The target is the TNase-like domain of probable endonuclease LCL3 from Paracoccidioides brasiliensis.

Target sequence: RSLFGRVTSVGDGDNFRMYHTPGGRLAGWEWLPFRRVPRVKKELKDRTIHIRLAGIDAPELPHFGRPAQPYSHAAHTWLTNYLLNKRVRAFPYRQDQYGRVVATVYVRRFPWIFLRRDVGLQMLRAGMATVYEAKSGVEFGGEGKESKYRRAEEMAKRRGRGLWKG

Starting binder sequence: MKIELTEEERKIFEEQAKEMGMDLEWLIEDVEDELSADEAEEHLKRVIEAAKKMGNKLLAKFAELRYEILKKHQ

All structures and binding outcomes here are computed predictions, not experimental measurements.

## Candidate 1

Next to the starting design, the p.Trp26Asp + p.Ala37Phe + p.Arg66Met + p.His73Asn variant is predicted to bind far better. The starting binder cannot be placed reliably on the target. Now Asp26 forms a salt bridge with target Arg125, Phe37 rests against target Phe91, Tyr106 and Arg116, and Met66 meets target Phe114. Asn73 makes no lasting contact. Charge pairing and nonpolar packing plausibly both help, although no change is isolated. This candidate becomes the running best.

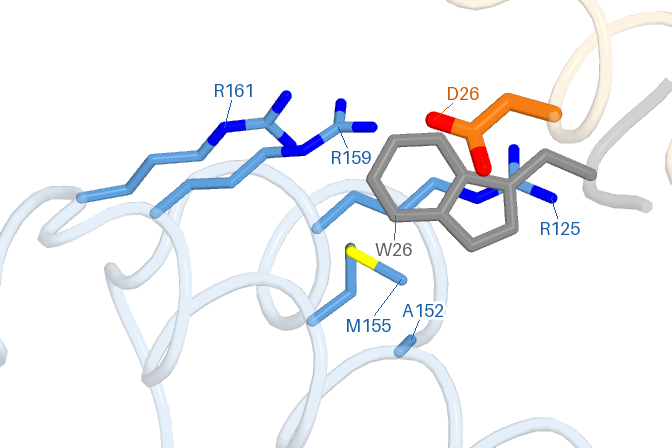
The p.Trp26Asp site, with the old side chain in gray, the new in orange and target residues, including Arg125, Arg159 and Arg161, in blue. In every panel, a dashed line is a polar contact in that particular model; the text counts only contacts that most of the models share.

## Candidate 2

Probably, p.Glu19Lys leaves modelled binding about as tight as before. In the binder's first helix, Glu19 lies against target Trp112, which Lys19 only grazes. This contact appears dispensable, or is offset by shifts elsewhere. The change is not kept.

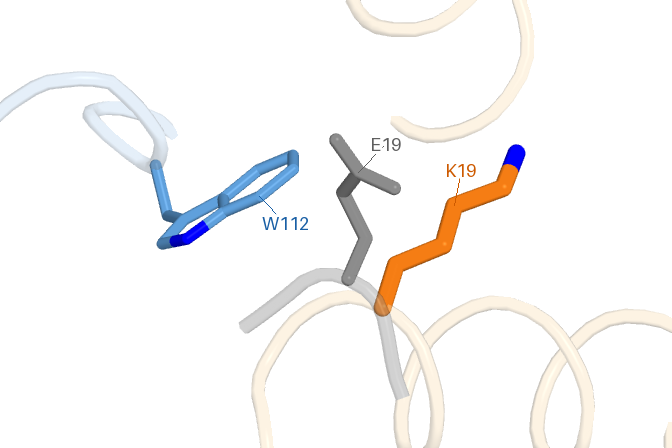
The p.Glu19Lys site beside target Trp112.

## Candidate 3

The predicted effect of p.Met54Thr is a slight increase in binding. Met54, in the binder's third helix, touches target Phe110, whereas the smaller Thr54 has no stable partner. Elsewhere, binder Asp26 gains a backbone hydrogen bond to target Arg125, and binder Asp33 loses a salt bridge to target Lys148. These contacts do not clearly explain the gain. The change is carried forward.

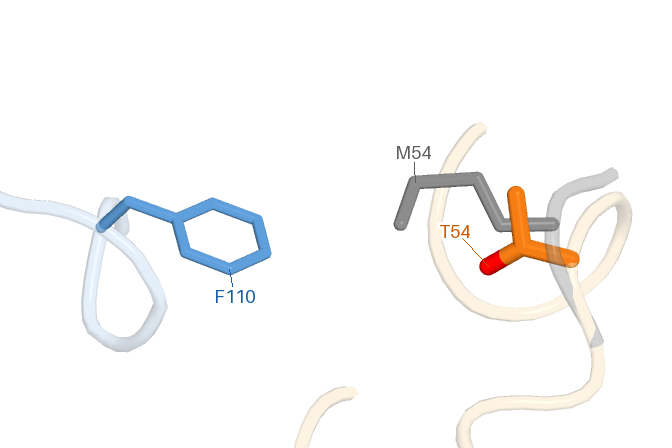
The p.Met54Thr site with target Phe110.

## Candidate 4

Next to the running best, the p.Val47Thr variant is expected to bind about equally well. Val47, in the binder's third helix, contacts target Ile113 and Phe114. Threonine, similar in size but polar, retains only Ile113, suggesting that the position tolerates some polarity. Valine stays.

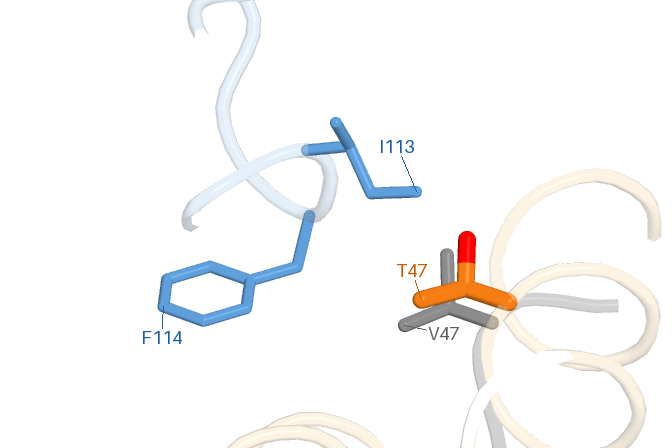
The p.Val47Thr site with target Ile113 and Phe114.

## Candidate 5

In the prediction, p.Asp23Gln + p.Glu39Trp leaves the binder holding the target far less tightly. Both positions lie in binder loops. Asp23 forms salt bridges with target Arg159 and Arg161, while neutral Gln23 only touches and hydrogen-bonds to Arg159. Glu39 pairs with target Arg89 and Arg116, while bulky Trp39 merely brushes Arg116. Lost charge pairing is the likely cause, though each change's share is unknown. Neither is kept.

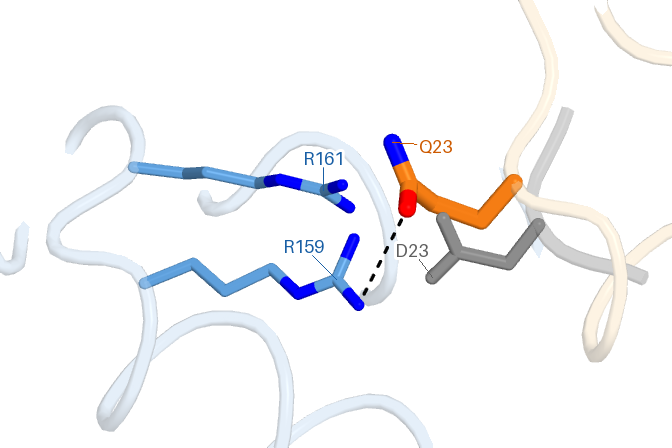
The p.Asp23Gln site with target Arg159 and Arg161.

## Candidate 6

For p.Met22Val, the computed result is a decrease in binding. Met22, in a binder loop, lightly touches target Arg117 and Arg125, and Val22 grazes only Arg117. Nearby, binder Glu19 and Met20 lose contact with target Trp112 and Phe114, respectively, so the branched valine may disturb the end of the first helix. Methionine is retained.

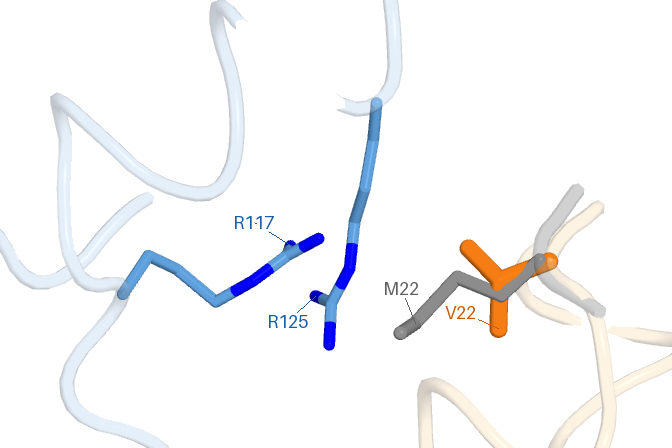
The p.Met22Val site with target Arg117 and Arg125.

## Candidate 7

Next to the running best, the p.Glu29Gln + p.Asp33Tyr variant is predicted to bind far worse. In the binder's second helix, Glu29 pairs with target Arg125 and Arg151, and Asp33 sits against target Tyr106. The variant has no reliable placement, so its contacts cannot be read. Removing both negative charges opposite a basic surface may be responsible, as may tyrosine's bulk. Both changes are dropped.

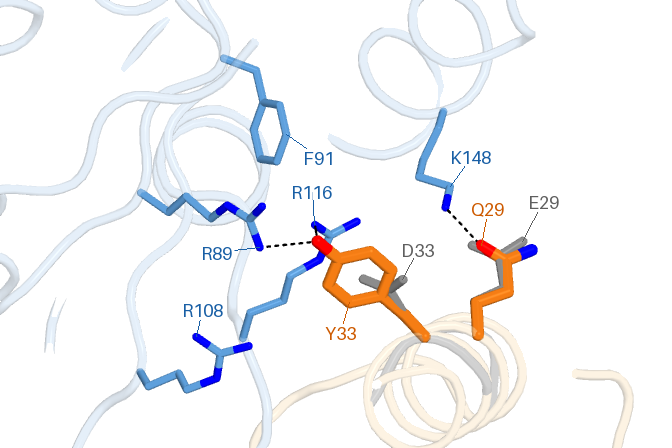
The p.Glu29Gln + p.Asp33Tyr sites, with the old binder overlaid on the new pose, and target Arg89, Phe91, Arg108, Arg116 and Lys148.

## Candidate 8

Probably, p.Glu29Asp + p.Met66Arg leaves modelled binding much weaker. Binder Asp29 keeps the salt bridge to target Arg151, loses the one to Arg125, and gains packing and a backbone hydrogen bond with target Lys148. In the binder's fourth helix, Arg66 contacts target Phe114 as methionine does, but brings positive charge to a nonpolar patch on an arginine-rich surface. That could be costly, though this pair alone cannot assign the loss. The running best stands.

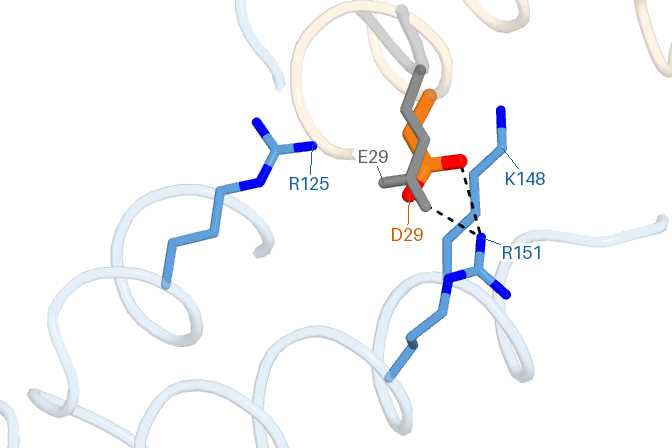
The p.Glu29Asp site with target Arg125, Lys148 and Arg151.

## Candidate 9

For p.Glu25Tyr + p.Asp26Glu, predicted binding is essentially unchanged. In the binder's second helix, Glu25 scarcely reaches target Arg151, and Tyr25 has no persistent contact. Binder Glu26 preserves the packing and backbone hydrogen bond with target Arg125, but trades salt bridges with target Arg125 and Arg151 for one with Arg161. With several arginines nearby, either acid seems able to find a partner. Neither change is adopted.

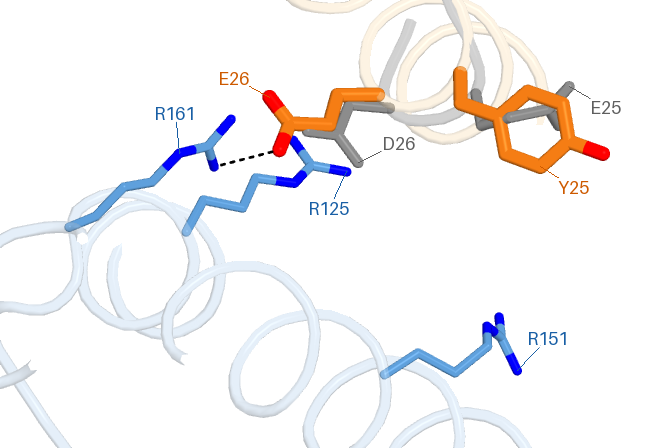
The p.Glu25Tyr + p.Asp26Glu sites with target Arg125, Arg151 and Arg161.

## Candidate 10

Next to the running best, the p.Ser36Asp + p.Val47Thr variant is computed to bind about as well. Position 36, at the end of the binder's second helix, makes no consistent contact with either side chain. Binder Thr47 again keeps target Ile113 and loses Phe114. An added acid without a partner appears to offer little, and the pair is set aside.

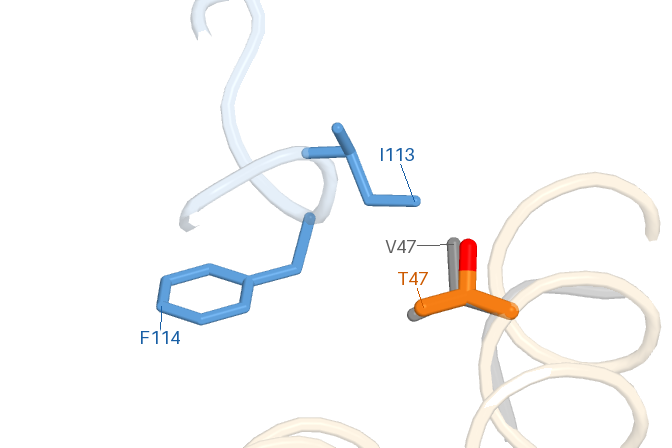
The p.Val47Thr site beside target Ile113 and Phe114.

## Candidate 11

In the prediction, p.Glu29Asp + p.Leu65Ala leaves the binder holding the target more tightly. Binder Asp29 again keeps target Arg151 and exchanges Arg125 for Lys148, which also gains salt bridges from binder Glu32 and Asp33. Neither leucine nor alanine at position 65, in the binder's fourth helix, steadily touches the target. Because candidate 8 shares Asp29, its loss now points toward binder Arg66. Both new changes enter the running best.

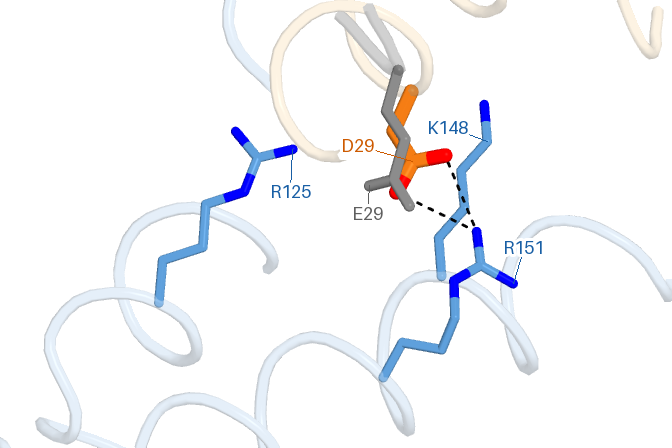
The p.Glu29Asp site beside target Arg125, Lys148 and Arg151.

## Candidate 12

The predicted effect of p.Phe62His is a decrease in binding. Phe62, in the binder's fourth helix, lies against target Phe114, and the smaller, more polar histidine does not hold that contact. Binder Met20 also loses Phe114, suggesting that phenylalanine supports a nonpolar cluster around this target ring. Phe62 stays.

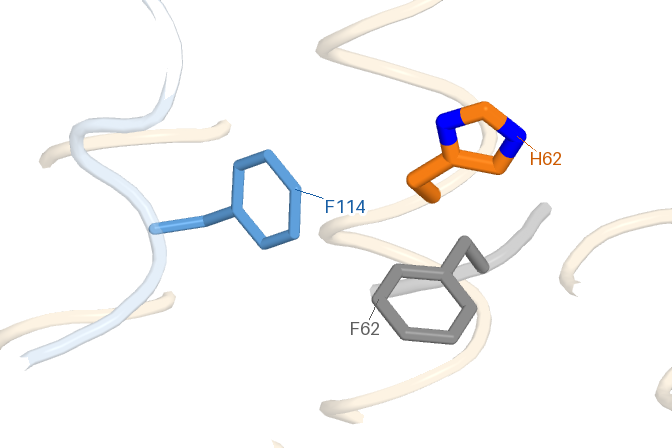
The p.Phe62His site with target Phe114.

## Candidate 13

Next to the running best, the p.Phe37Tyr variant is expected to bind worse. Binder loop residue Phe37 nestles against target Phe91, Tyr106 and Arg116. Tyr37 keeps Arg116 and both touches and hydrogen-bonds to target Arg89, but leaves the aromatic partners. The new hydrogen bond apparently does not repay the lost ring packing. The change is discarded.

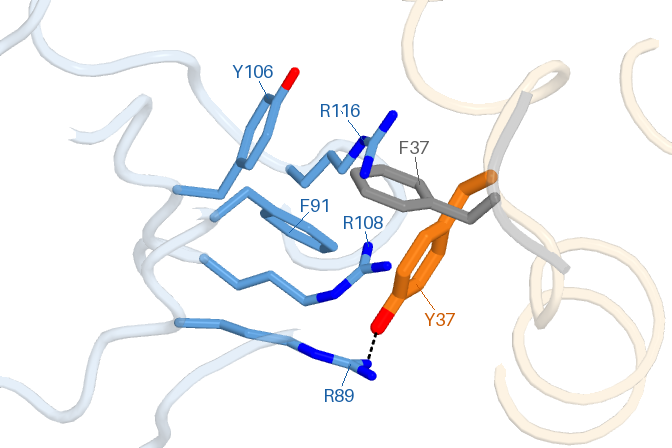
The p.Phe37Tyr site with target Arg89, Phe91, Tyr106, Arg108 and Arg116.

## Candidate 14

Probably, p.Asp29Glu leaves modelled binding about as tight as that of the running best. Restoring the binder's glutamate recovers the salt bridge to target Arg125 while keeping Arg151 and Lys148, and binder His43 loses target Phe114. Either acid thus seems adequate, which suggests that the gain in candidate 11 owes more to p.Leu65Ala, an effect that direct contacts do not explain. Asp29 remains.

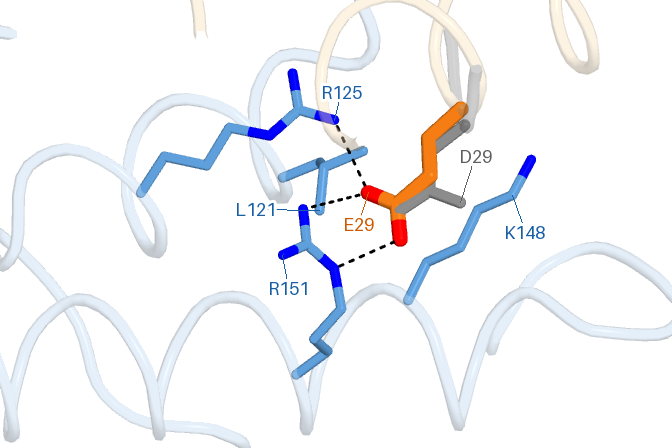
The p.Asp29Glu site with target Leu121, Arg125, Lys148 and Arg151.

## Candidate 15

For p.Glu15Ala + p.His43Asp, the computed result is an increase in binding. His43, in the binder's third helix, touches target Phe114 and hydrogen-bonds to its backbone. Asp43 instead forms salt bridges with target Arg108 and Arg116. Position 15, in the binder's first helix, has no lasting contact before or after. The new charge pairing is the likelier explanation, although the changes are not tested separately. Both are kept.

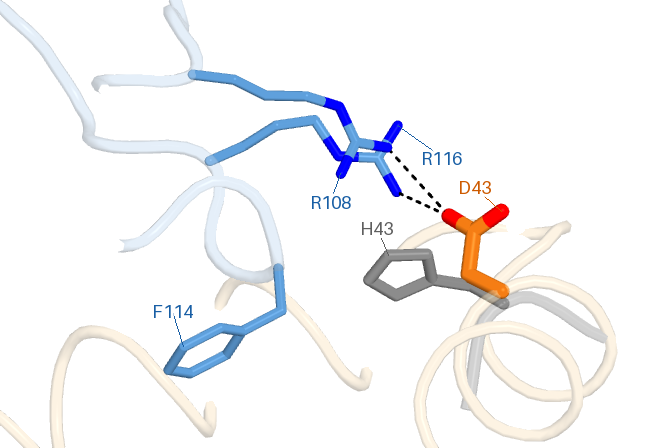
The p.His43Asp site with target Arg108, Phe114 and Arg116.

## Final design and target preferences

Candidate 15 is the overall best, with a confidently modelled interface and far better predicted binding than the start. It carries p.Glu15Ala + p.Trp26Asp + p.Glu29Asp + p.Ala37Phe + p.His43Asp + p.Met54Thr + p.Leu65Ala + p.Arg66Met + p.His73Asn.

Final binder sequence: MKIELTEEERKIFEAQAKEMGMDLEDLIDDVEDELSFDEAEEDLKRVIEAAKKTGNKLLAKFAEAMYEILKKNQ

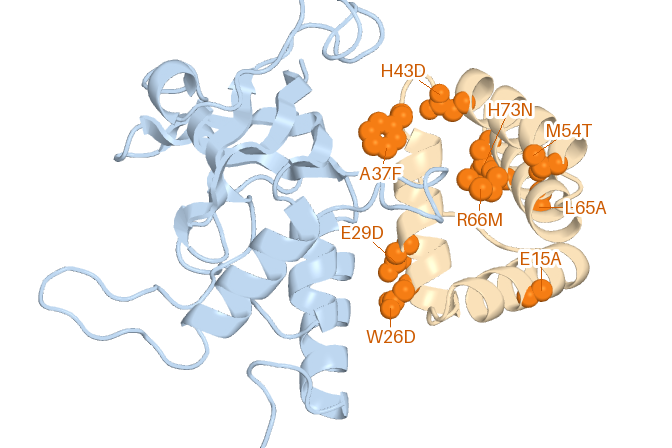
The final complex, with the target in pale blue, the binder in pale orange and side chains that differ from the start as orange spheres.

The predictions favor acidic side chains placed opposite the target's basic residues. Binder positions 23, 26, 29, 30, 32 and 33 together engage target Arg117, Arg125, Lys145, Lys148, Arg151 and Arg159, while positions 34, 39 and 43 engage target Arg89, Arg108 and Arg116. Either aspartate or glutamate appears acceptable at 26 and 29.

They also favor nonpolar packing on the target's aromatic rings: binder Phe37 against target Phe91 and Tyr106, and binder Met20, Val47, Leu59 and Phe62 around target Phe114, with threonine tolerated at 47. In the binder, they disfavor more polar rings at 37 and 62 and valine at 22. On the less direct evidence of paired changes, they also disfavor arginine at 66 and removing the acids at 23 and 39 or at 29 and 33.